# Changing a minibinder against a Chitinibacter DUF3592 protein

The target is a DUF3592 domain-containing protein from Chitinibacter.

Target sequence: MQIDPSALEQSAQRVGQAWIRWVWCLQLVVGLALLGLSYELGAERYPLVLRGELVQGQLLRYERLPPDQTQAERYRVHVSFIHNGRRYQFADWNLLRARGGVAEQPTVIYDPTEPTLAMLDRGAWRNPLPWLPPALVGMFLFVVGLRSAWKARSAECS

Starting binder: MPYSDDEVPQILSNAAIFPSIQVIAKAANRAQRRLRARPGGRPSREEARRVFLEALPEAIEDFFDALAAL

Backbone model:
């Protein structure tokens, strides 16, 4: 009994073609999930990136969050700032692993049209970090998934 | 077998699928543990959403910290 080498090659081609036909579904689903998560993470932060203004705030306190089973300490920073003679307070979304990493008068980015939207300035590299990578990867997966779906459709119509 | 320029985006996207799922799963596991540790009964849908969205940036930053360590 002999195994035909061309049959093995045909089987490998079929597995590759099946992966190409179905991977676009996964790419679209994961891509859309990442885009949705990026939207949820960025919904309060997109106005800050587009039209945010800088002001010096005042550090109020570090809130120690209950430890989880990862043993990591987590601190939430509370900051106030003044805009048009009114005082606003917010809790920064970015959690710290230690106390003392924030200045007494930190730089705050706020939305002048809605000053309740504010965040600490972490610098150009870190300000978009939580929401931008999912947006870029999600968009990439979605576009490539659409391209793959289009190719699968063209092969079927040929 | 050489890869063409046309195949590079597909290979990169295939390689990105597992890390994306892994980061989401880590965030979900962290959120679940934090919800279980809270006093009170079953968490509301909005509370569970909020806890997950707090855990997701942590998982993303851990992923990039792990990459930088390589």
């Amino acid at each position: 009994m002999q195994i035909d080498p061309s049959a093995l090659e045909q089987s490998a081609q079929r597995v590759g073609q099946a992966w190409i036909r179905w991977v676009w579904c996964l790419q679209l689903v994961v891509g859309l999930a990442l885009l949705g998560l990026s939207y949820e993470l960025g919904a309060e932060r997109y106005p800050l990136v587009l039209r945010g203004e800088l002001v010096q705030g005042q550090l109020l306190r570090y809130e120690r969050l209950p430890p989880d089973q990862t043993q990591a300490e987590r601190y939430r920073v509370h900051v106030s700032f003044i805009h048009n003679g009114r005082r606003y307070q917010f809790a920064d979304w970015n959690l710290l692993r230690a106390r003392g990493g924030v200045a007494e008068q930190p730089t705050v980015i706020y939305d002048p049209t809605e000053p309740t939207l504010a965040m600490l300035d972490r610098g150009a590299w870190r300000n978009p970090l939580p929401w931008l990578p999912p947006a870029l990867v999600g968009m990439f997966l979605f576009v490539v998934g659409l391209r793959s779906a289009w190719k699968a459709r063209s092969a079927e119509c040929s | 077998m050489p890869y063409s320029d046309d195949e590079v985006p597909q290979i990169l996207s295939n390689a990105a699928i597992f890390p994306s799922i892994q980061v989401i799963a880590k965030a979900a596991n962290r959120a679940q543990r934090r919800l279980r540790a809270r006093p009170g009964g079953r968490p509301s849908r909005e509370e569970a959403r909020r806890v997950f969205l707090e855990a997701l940036p942590e998982a993303i930053e851990d992923f990039f910290d792990a990459l930088a360590a390589l």

All structures and outcomes here are computed predictions, not laboratory measurements.

## Round 1: E61Y/D62Q

On the binder's second helix, E61 forms a salt bridge with target R122 and touches target L129, while D62 pairs with target R97. Is predicted binding tighter or looser after E61Y/D62Q?

Neither, really, so the starting design remains the running best. Q62 only grazes target R97, but Y61 lies against target N94, R122, R126, L129 and P130 and hydrogen-bonds to the R126 backbone. The ring's broad contact may offset the lost salt bridges.

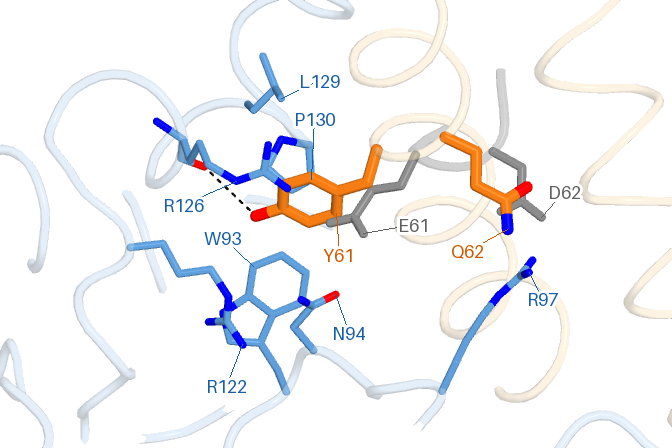
E61Y/D62Q, with old side chains gray, new ones orange and target residues, including R97, R122 and R126, blue. In every panel, a dashed line is a polar contact in that particular model; the discussion ignores those that don't recur across predictions.

## Round 2: E54G/E58Q

On the same helix, E54 pairs with target R76, and E58 brushes target R74 and L95. Should E54G/E58Q be considered a predicted downgrade from the running best?

Yes, a large one, and no reliable complex emerges. Removing two acids beside target arginines may weaken attraction, and glycine may loosen the helix, but the effects cannot be separated.

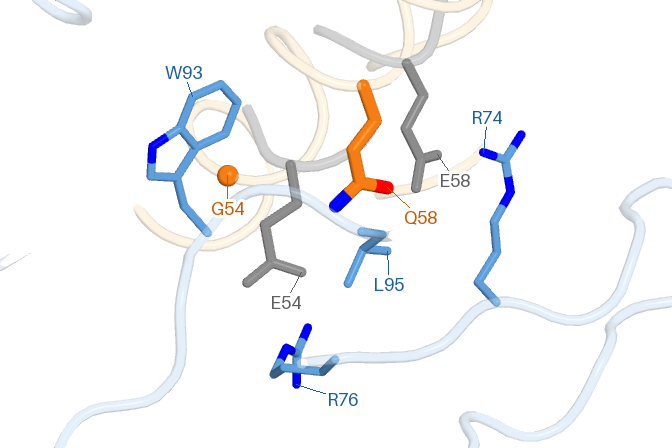
E54G/E58Q beside target R74, R76, W93 and L95.

## Round 3: V8R

V8, on the binder's first helix, has no lasting contact with the target. Is V8R predicted to make a poorer binder?

No, an equivalent one, and V8 stays. The arginine finds no steady partner either, which probably explains the tie. Binder E54 loses its salt bridge to target R76 without evident cost.

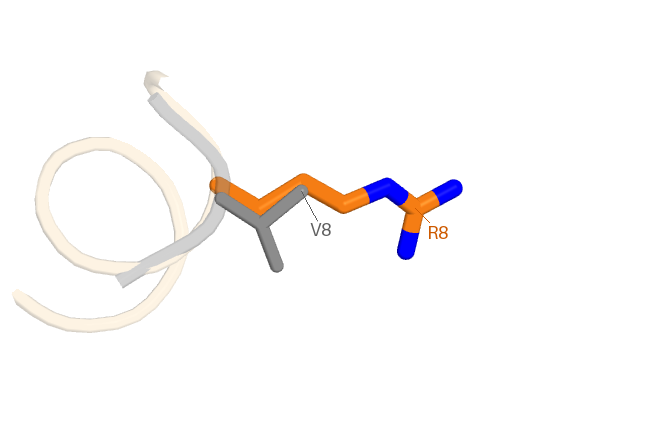
V8R, with no target residue near enough to draw.

## Round 4: L12W

Binder L12, on the first helix, rests against target F140. With L12W, would the modelled complex be more or less stable?

About equally stable, so leucine stays. Tryptophan meets the same F140 and nothing new, suggesting that leucine already supplies the useful hydrophobic contact.

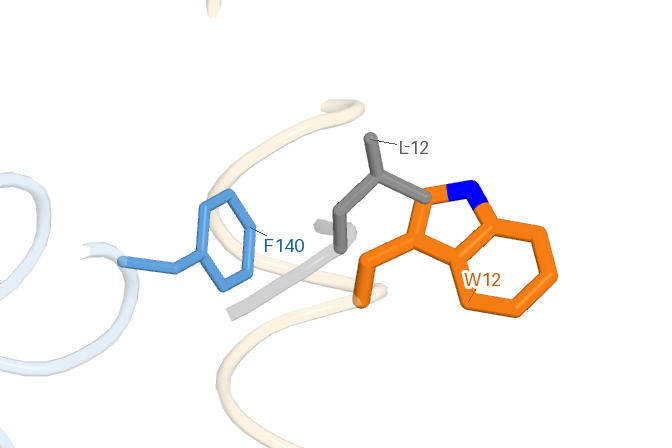
L12W beside target F140.

## Round 5: P57A

P57 sits within the binder's second helix, against target L41 and P130. Is P57A a gain, a loss or neutral for predicted binding?

A gain, and it becomes the running best. A57 keeps only the P130 contact. Binder R34 trades its salt bridge with target D68 for contact with target L65, binder A37 reaches target P66, and binder R50 nears the like-charged target R76. Alanine has the backbone NH that proline lacks, so a more regular helix may be reseating the binder.

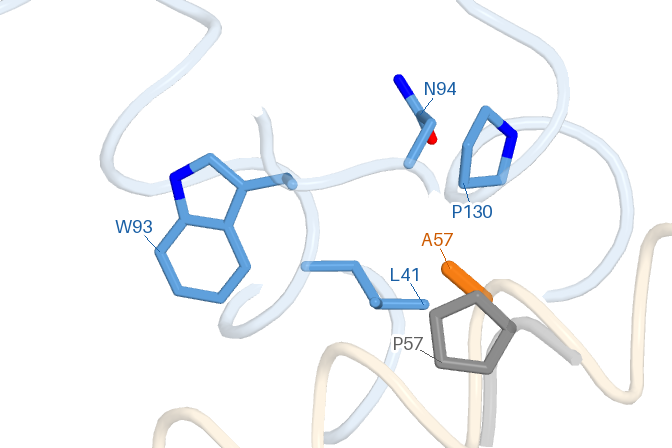
P57A among target L41, W93, N94 and P130.

## Round 6: I60T

Binder I60, a turn further along, nestles against target P130 and P134. Is binding expected to be tighter or looser after I60T?

Looser, so isoleucine stays. T60 touches only P134, and binder R34 and A37 lose contact with target L65 and P66. The smaller, polar threonine probably covers the nonpolar proline rings less well.

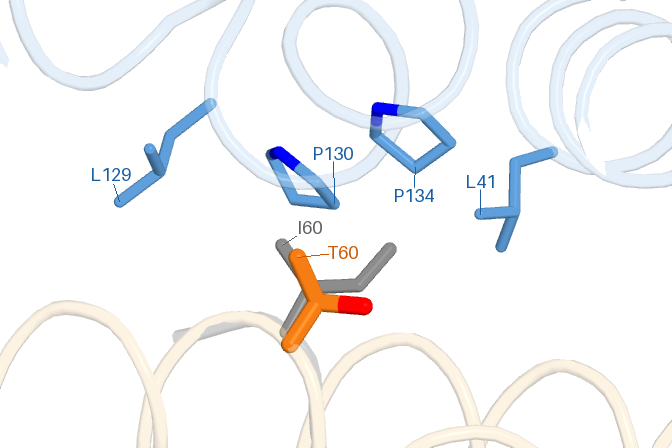
I60T near target L41, L129, P130 and P134.

## Round 7: E61Q

Binder E61 still pairs with target R122 and leans on target L129. Does E61Q count as a predicted downgrade?

Yes, and it is dropped. Q61 exchanges both contacts for a hydrogen bond to target N94, and the contacts with target L65 and P66 go too. Glutamine seems to give up the charge without the compensating surface that tyrosine offers in round 1.

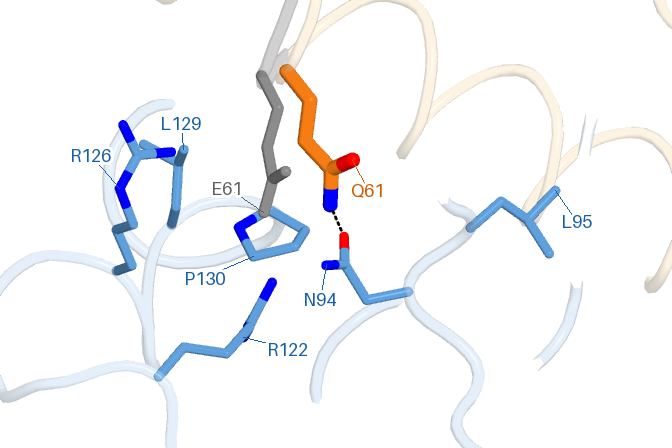
E61Q near target N94, R122, R126 and L129.

## Round 8: E58D

In the running best, E58 forms a salt bridge with target R74 but lies near the acidic target D68. Is the E58D variant modelled as a poorer binder?

No, an equivalent one, and the running best is unchanged. D58 keeps the bridge, touches target L95 and no longer sits close to D68. Either acid apparently serves here.

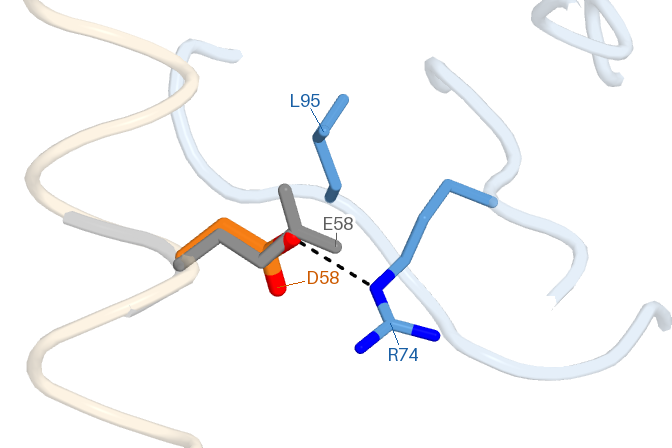
E58D beside target R74 and L95.

## Round 9: R50Q/E54L

On the second helix, binder R50 hydrogen-bonds to the backbone of target A91 and D92 and touches target W93, close to R76. Binder E54 pairs with that arginine and touches target W93 and L95. Would R50Q/E54L make the predicted complex more or less stable?

Less stable, so neither is kept. Q50 has no steady partner, L54 retains only L95, and the binder also loses contacts with target L65 and P66. The missing polar interactions may be responsible, though neither change is tested alone.

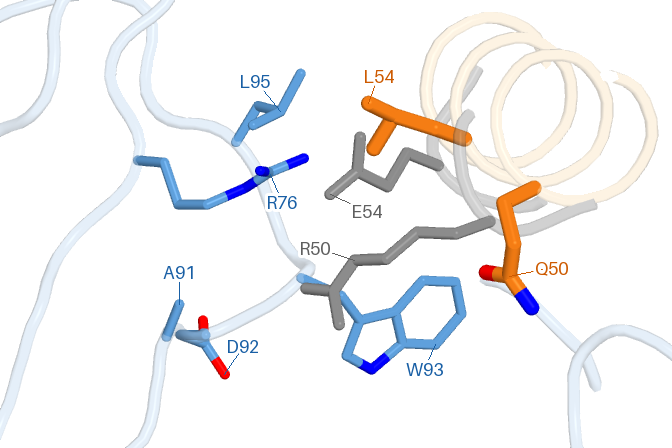
R50Q/E54L near target R76, A91, D92, W93 and L95.

## Round 10: I21G/E58K

Binder I21, on the first helix, contacts target V30, while binder E58 pairs with target R74. Is I21G/E58K a predicted gain, a loss or neutral?

A large loss, leaving no dependable binding arrangement. Glycine removes a hydrophobic side chain, and lysine brings positive charge toward an arginine. Either or both could be to blame.

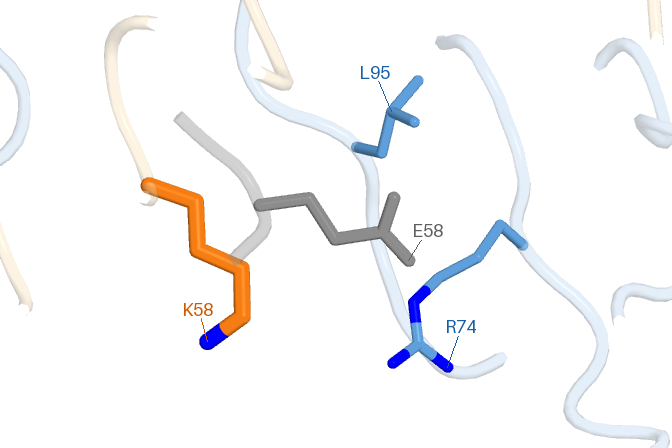
E58K beside target R74 and L95, with the variant laid onto the earlier design's pose.

## Round 11: R33Y/R50K

Binder R33, late in the first helix, touches target Q69, and binder R50 holds target A91, D92 and W93. Is computed binding tighter or looser after R33Y/R50K?

Neither, really, and both arginines stay. Y33 rests on target D68 and Q69, K50 makes no lasting contact, and binder L53 leaves target W93. The R50 contacts may be dispensable, or tyrosine may compensate for them.

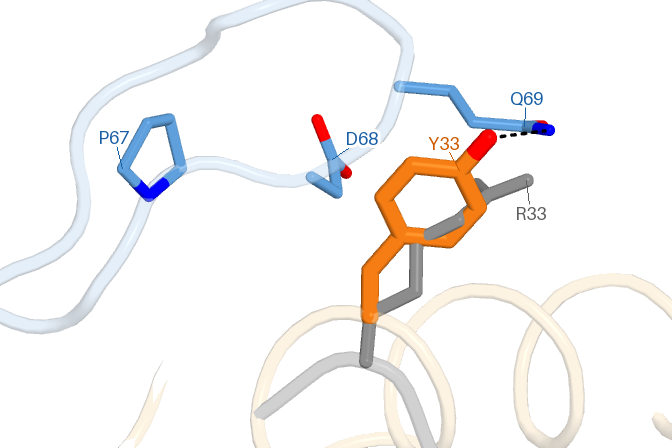
R33Y beside target P67, D68 and Q69.

## Round 12: R33T

Binder R33 still meets Q69 in a target loop. Should R33T be expected to be a downgrade?

No, essentially a lateral move, which is not kept. T33 merely skims target P67 and D68, so this position appears to contribute little.

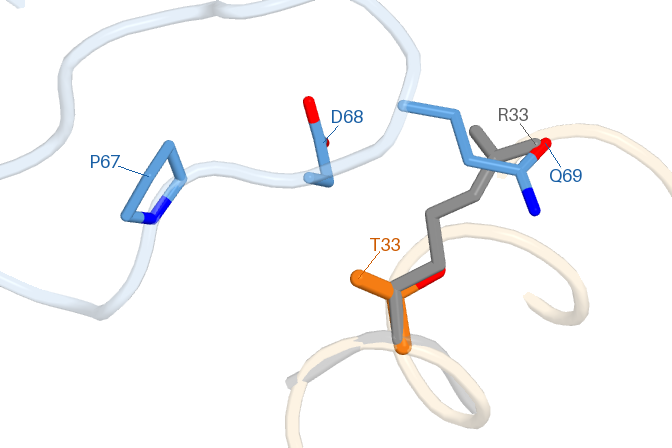
R33T beside target P67, D68 and Q69.

## Round 13: P9L/E58D

Binder P9, early in the first helix, grazes target F140, V144 and R147, and binder E58 pairs with target R74. Is P9L/E58D predicted to bind more poorly than the running best?

No, better, and both changes carry forward. L9 settles against target F140 and R147, while D58 keeps the R74 bridge and touches target L95. Binder Q10 and I17 gain contacts with target Q27, though binder D6 loses a backbone hydrogen bond to R147. Since E58D alone is neutral, P9L probably drives the gain, perhaps through added hydrophobic contact and a steadier helix.

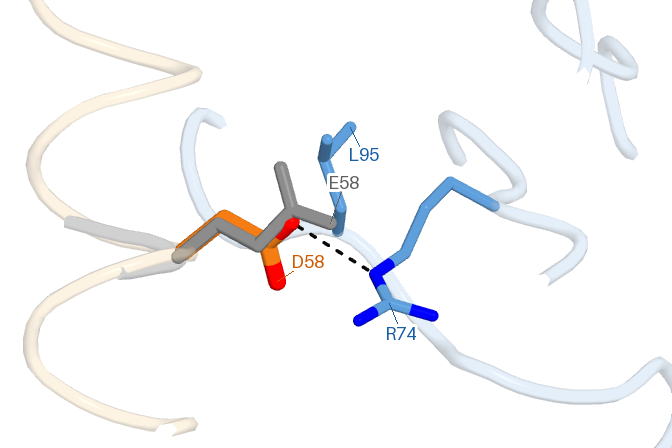
E58D with target R74 and L95.

## Round 14: E54L/E61L

Binder E54 pairs with target R76 and touches L95, while binder E61 now bridges target R122 and R126 and touches L129. With E54L/E61L, would the modelled complex be more or less stable?

Far less stable, and the binder cannot be placed with confidence. Leucines cannot pair with these arginines, so losing both acids plausibly removes too much attraction, although their separate shares are unknown.

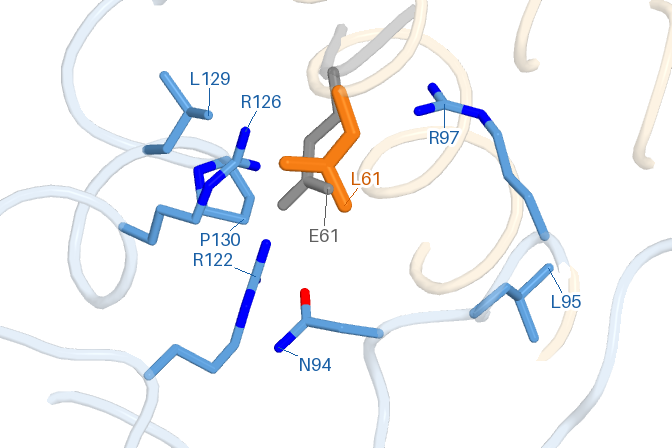
E61L near target R122, R126 and L129, with the variant laid onto the earlier design's pose.

## Round 15: Q32A

Binder Q32, on the first helix, has no steady target partner. Is Q32A a gain, a loss or neutral in the prediction?

Neutral, and glutamine stays. Alanine makes no lasting contact either, as expected of a position outside the interface.

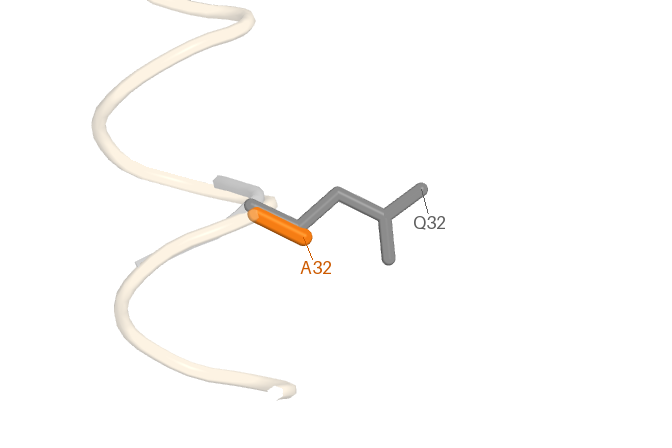
Q32A, with no target residue near enough to draw.

## Round 16: I17T/I60T

Binder I17, on the first helix, lies against target L26, Q27 and L141, and binder I60 covers target P130 and P134. Is predicted binding tighter or looser after I17T/I60T?

Looser, so both isoleucines stay. T17 touches target L26 and V30, and T60 again loses P130. Reduced hydrophobic contact is the likely cause, but I60T is harmful alone, so the effect of I17T is unclear.

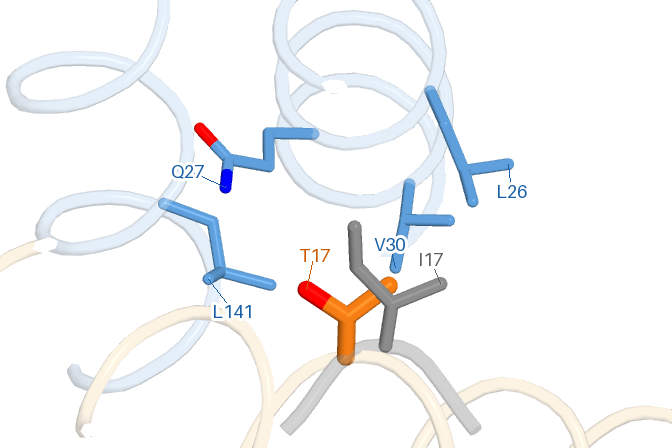
I17T among target L26, Q27, V30 and L141.

## Round 17: M1G

M1, in the binder's opening loop, makes no lasting target contact. Is M1G a predicted downgrade?

No, an upgrade, and it joins the running best. Glycine has no steady partner either, so the contacts do not explain this result.

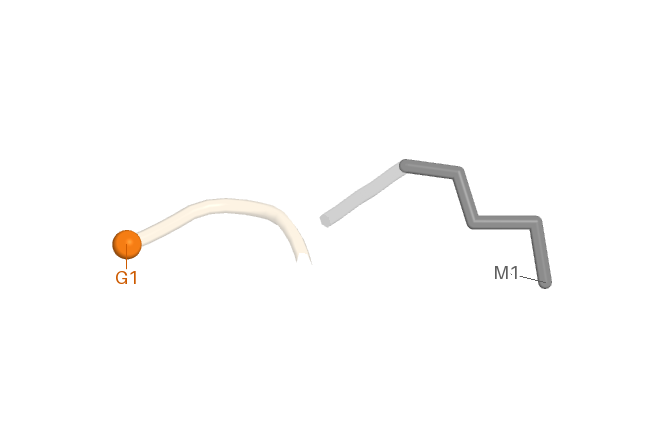
M1G, with the old binder laid onto the new pose and no target residue near enough to draw.

## Round 18: A25L

Binder A25, on the first helix, does not steadily touch the target. Is A25L expected to make a poorer binder?

No, an equivalent one, and alanine stays. Leucine gains no contact, so its extra hydrophobic surface presumably goes unused.

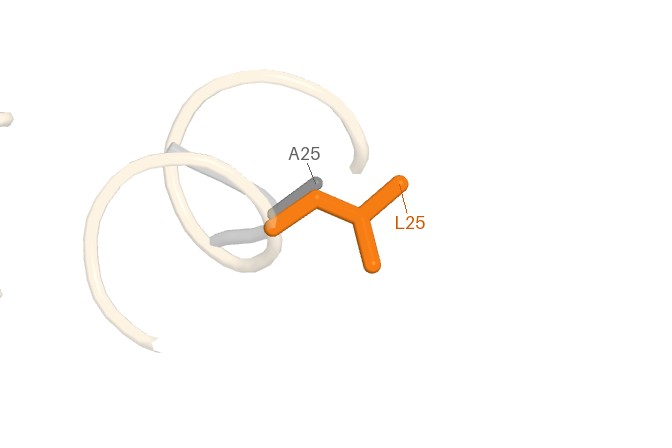
A25L, with no target residue near enough to draw.

## The final design: M1G/P9L/P57A/E58D

The overall best comes from round 17. It is predicted to bind far better than the start, with a confidently modelled interface.

Final binder: GPYSDDEVLQILSNAAIFPSIQVIAKAANRAQRRLRARPGGRPSREEARRVFLEALADAIEDFFDALAAL

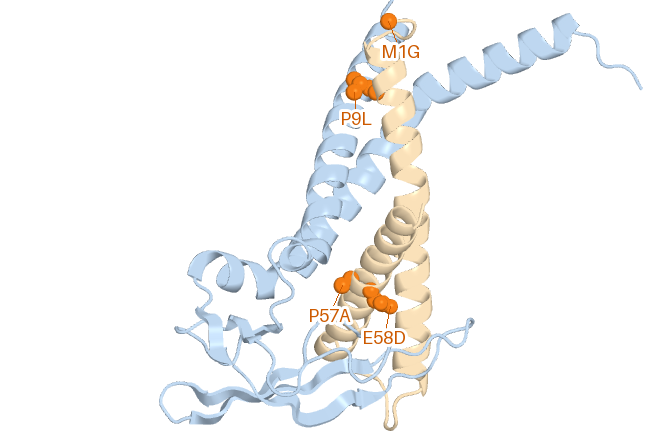
The final complex, with the target pale blue, the binder pale orange and side chains that differ from the start as orange spheres.

## What this target wants from a binder

The predictions favor hydrophobic side chains along the target's helices: binder L9 and L12 at target F140, binder I17 and I21 at target L26 and V30, and binder I60 across target P130 and P134. They prefer alanine to proline at binder position 57, and probably leucine to proline at 9. Binder I24, F52, L53, L56 and F64 extend this surface, though none is tested.

Facing the target's arginines, the predictions favor acids: binder E54 at target R76, either acid at binder position 58 near target R74, and binder E61 at target R122 and R126, where tyrosine is tolerated alongside D62Q. The changes tried at binder positions 8, 12, 25, 32 and 33 make little difference. The predictions disfavor threonine at 60, glutamine at 61, and the paired changes that remove the acid at 54 or 58.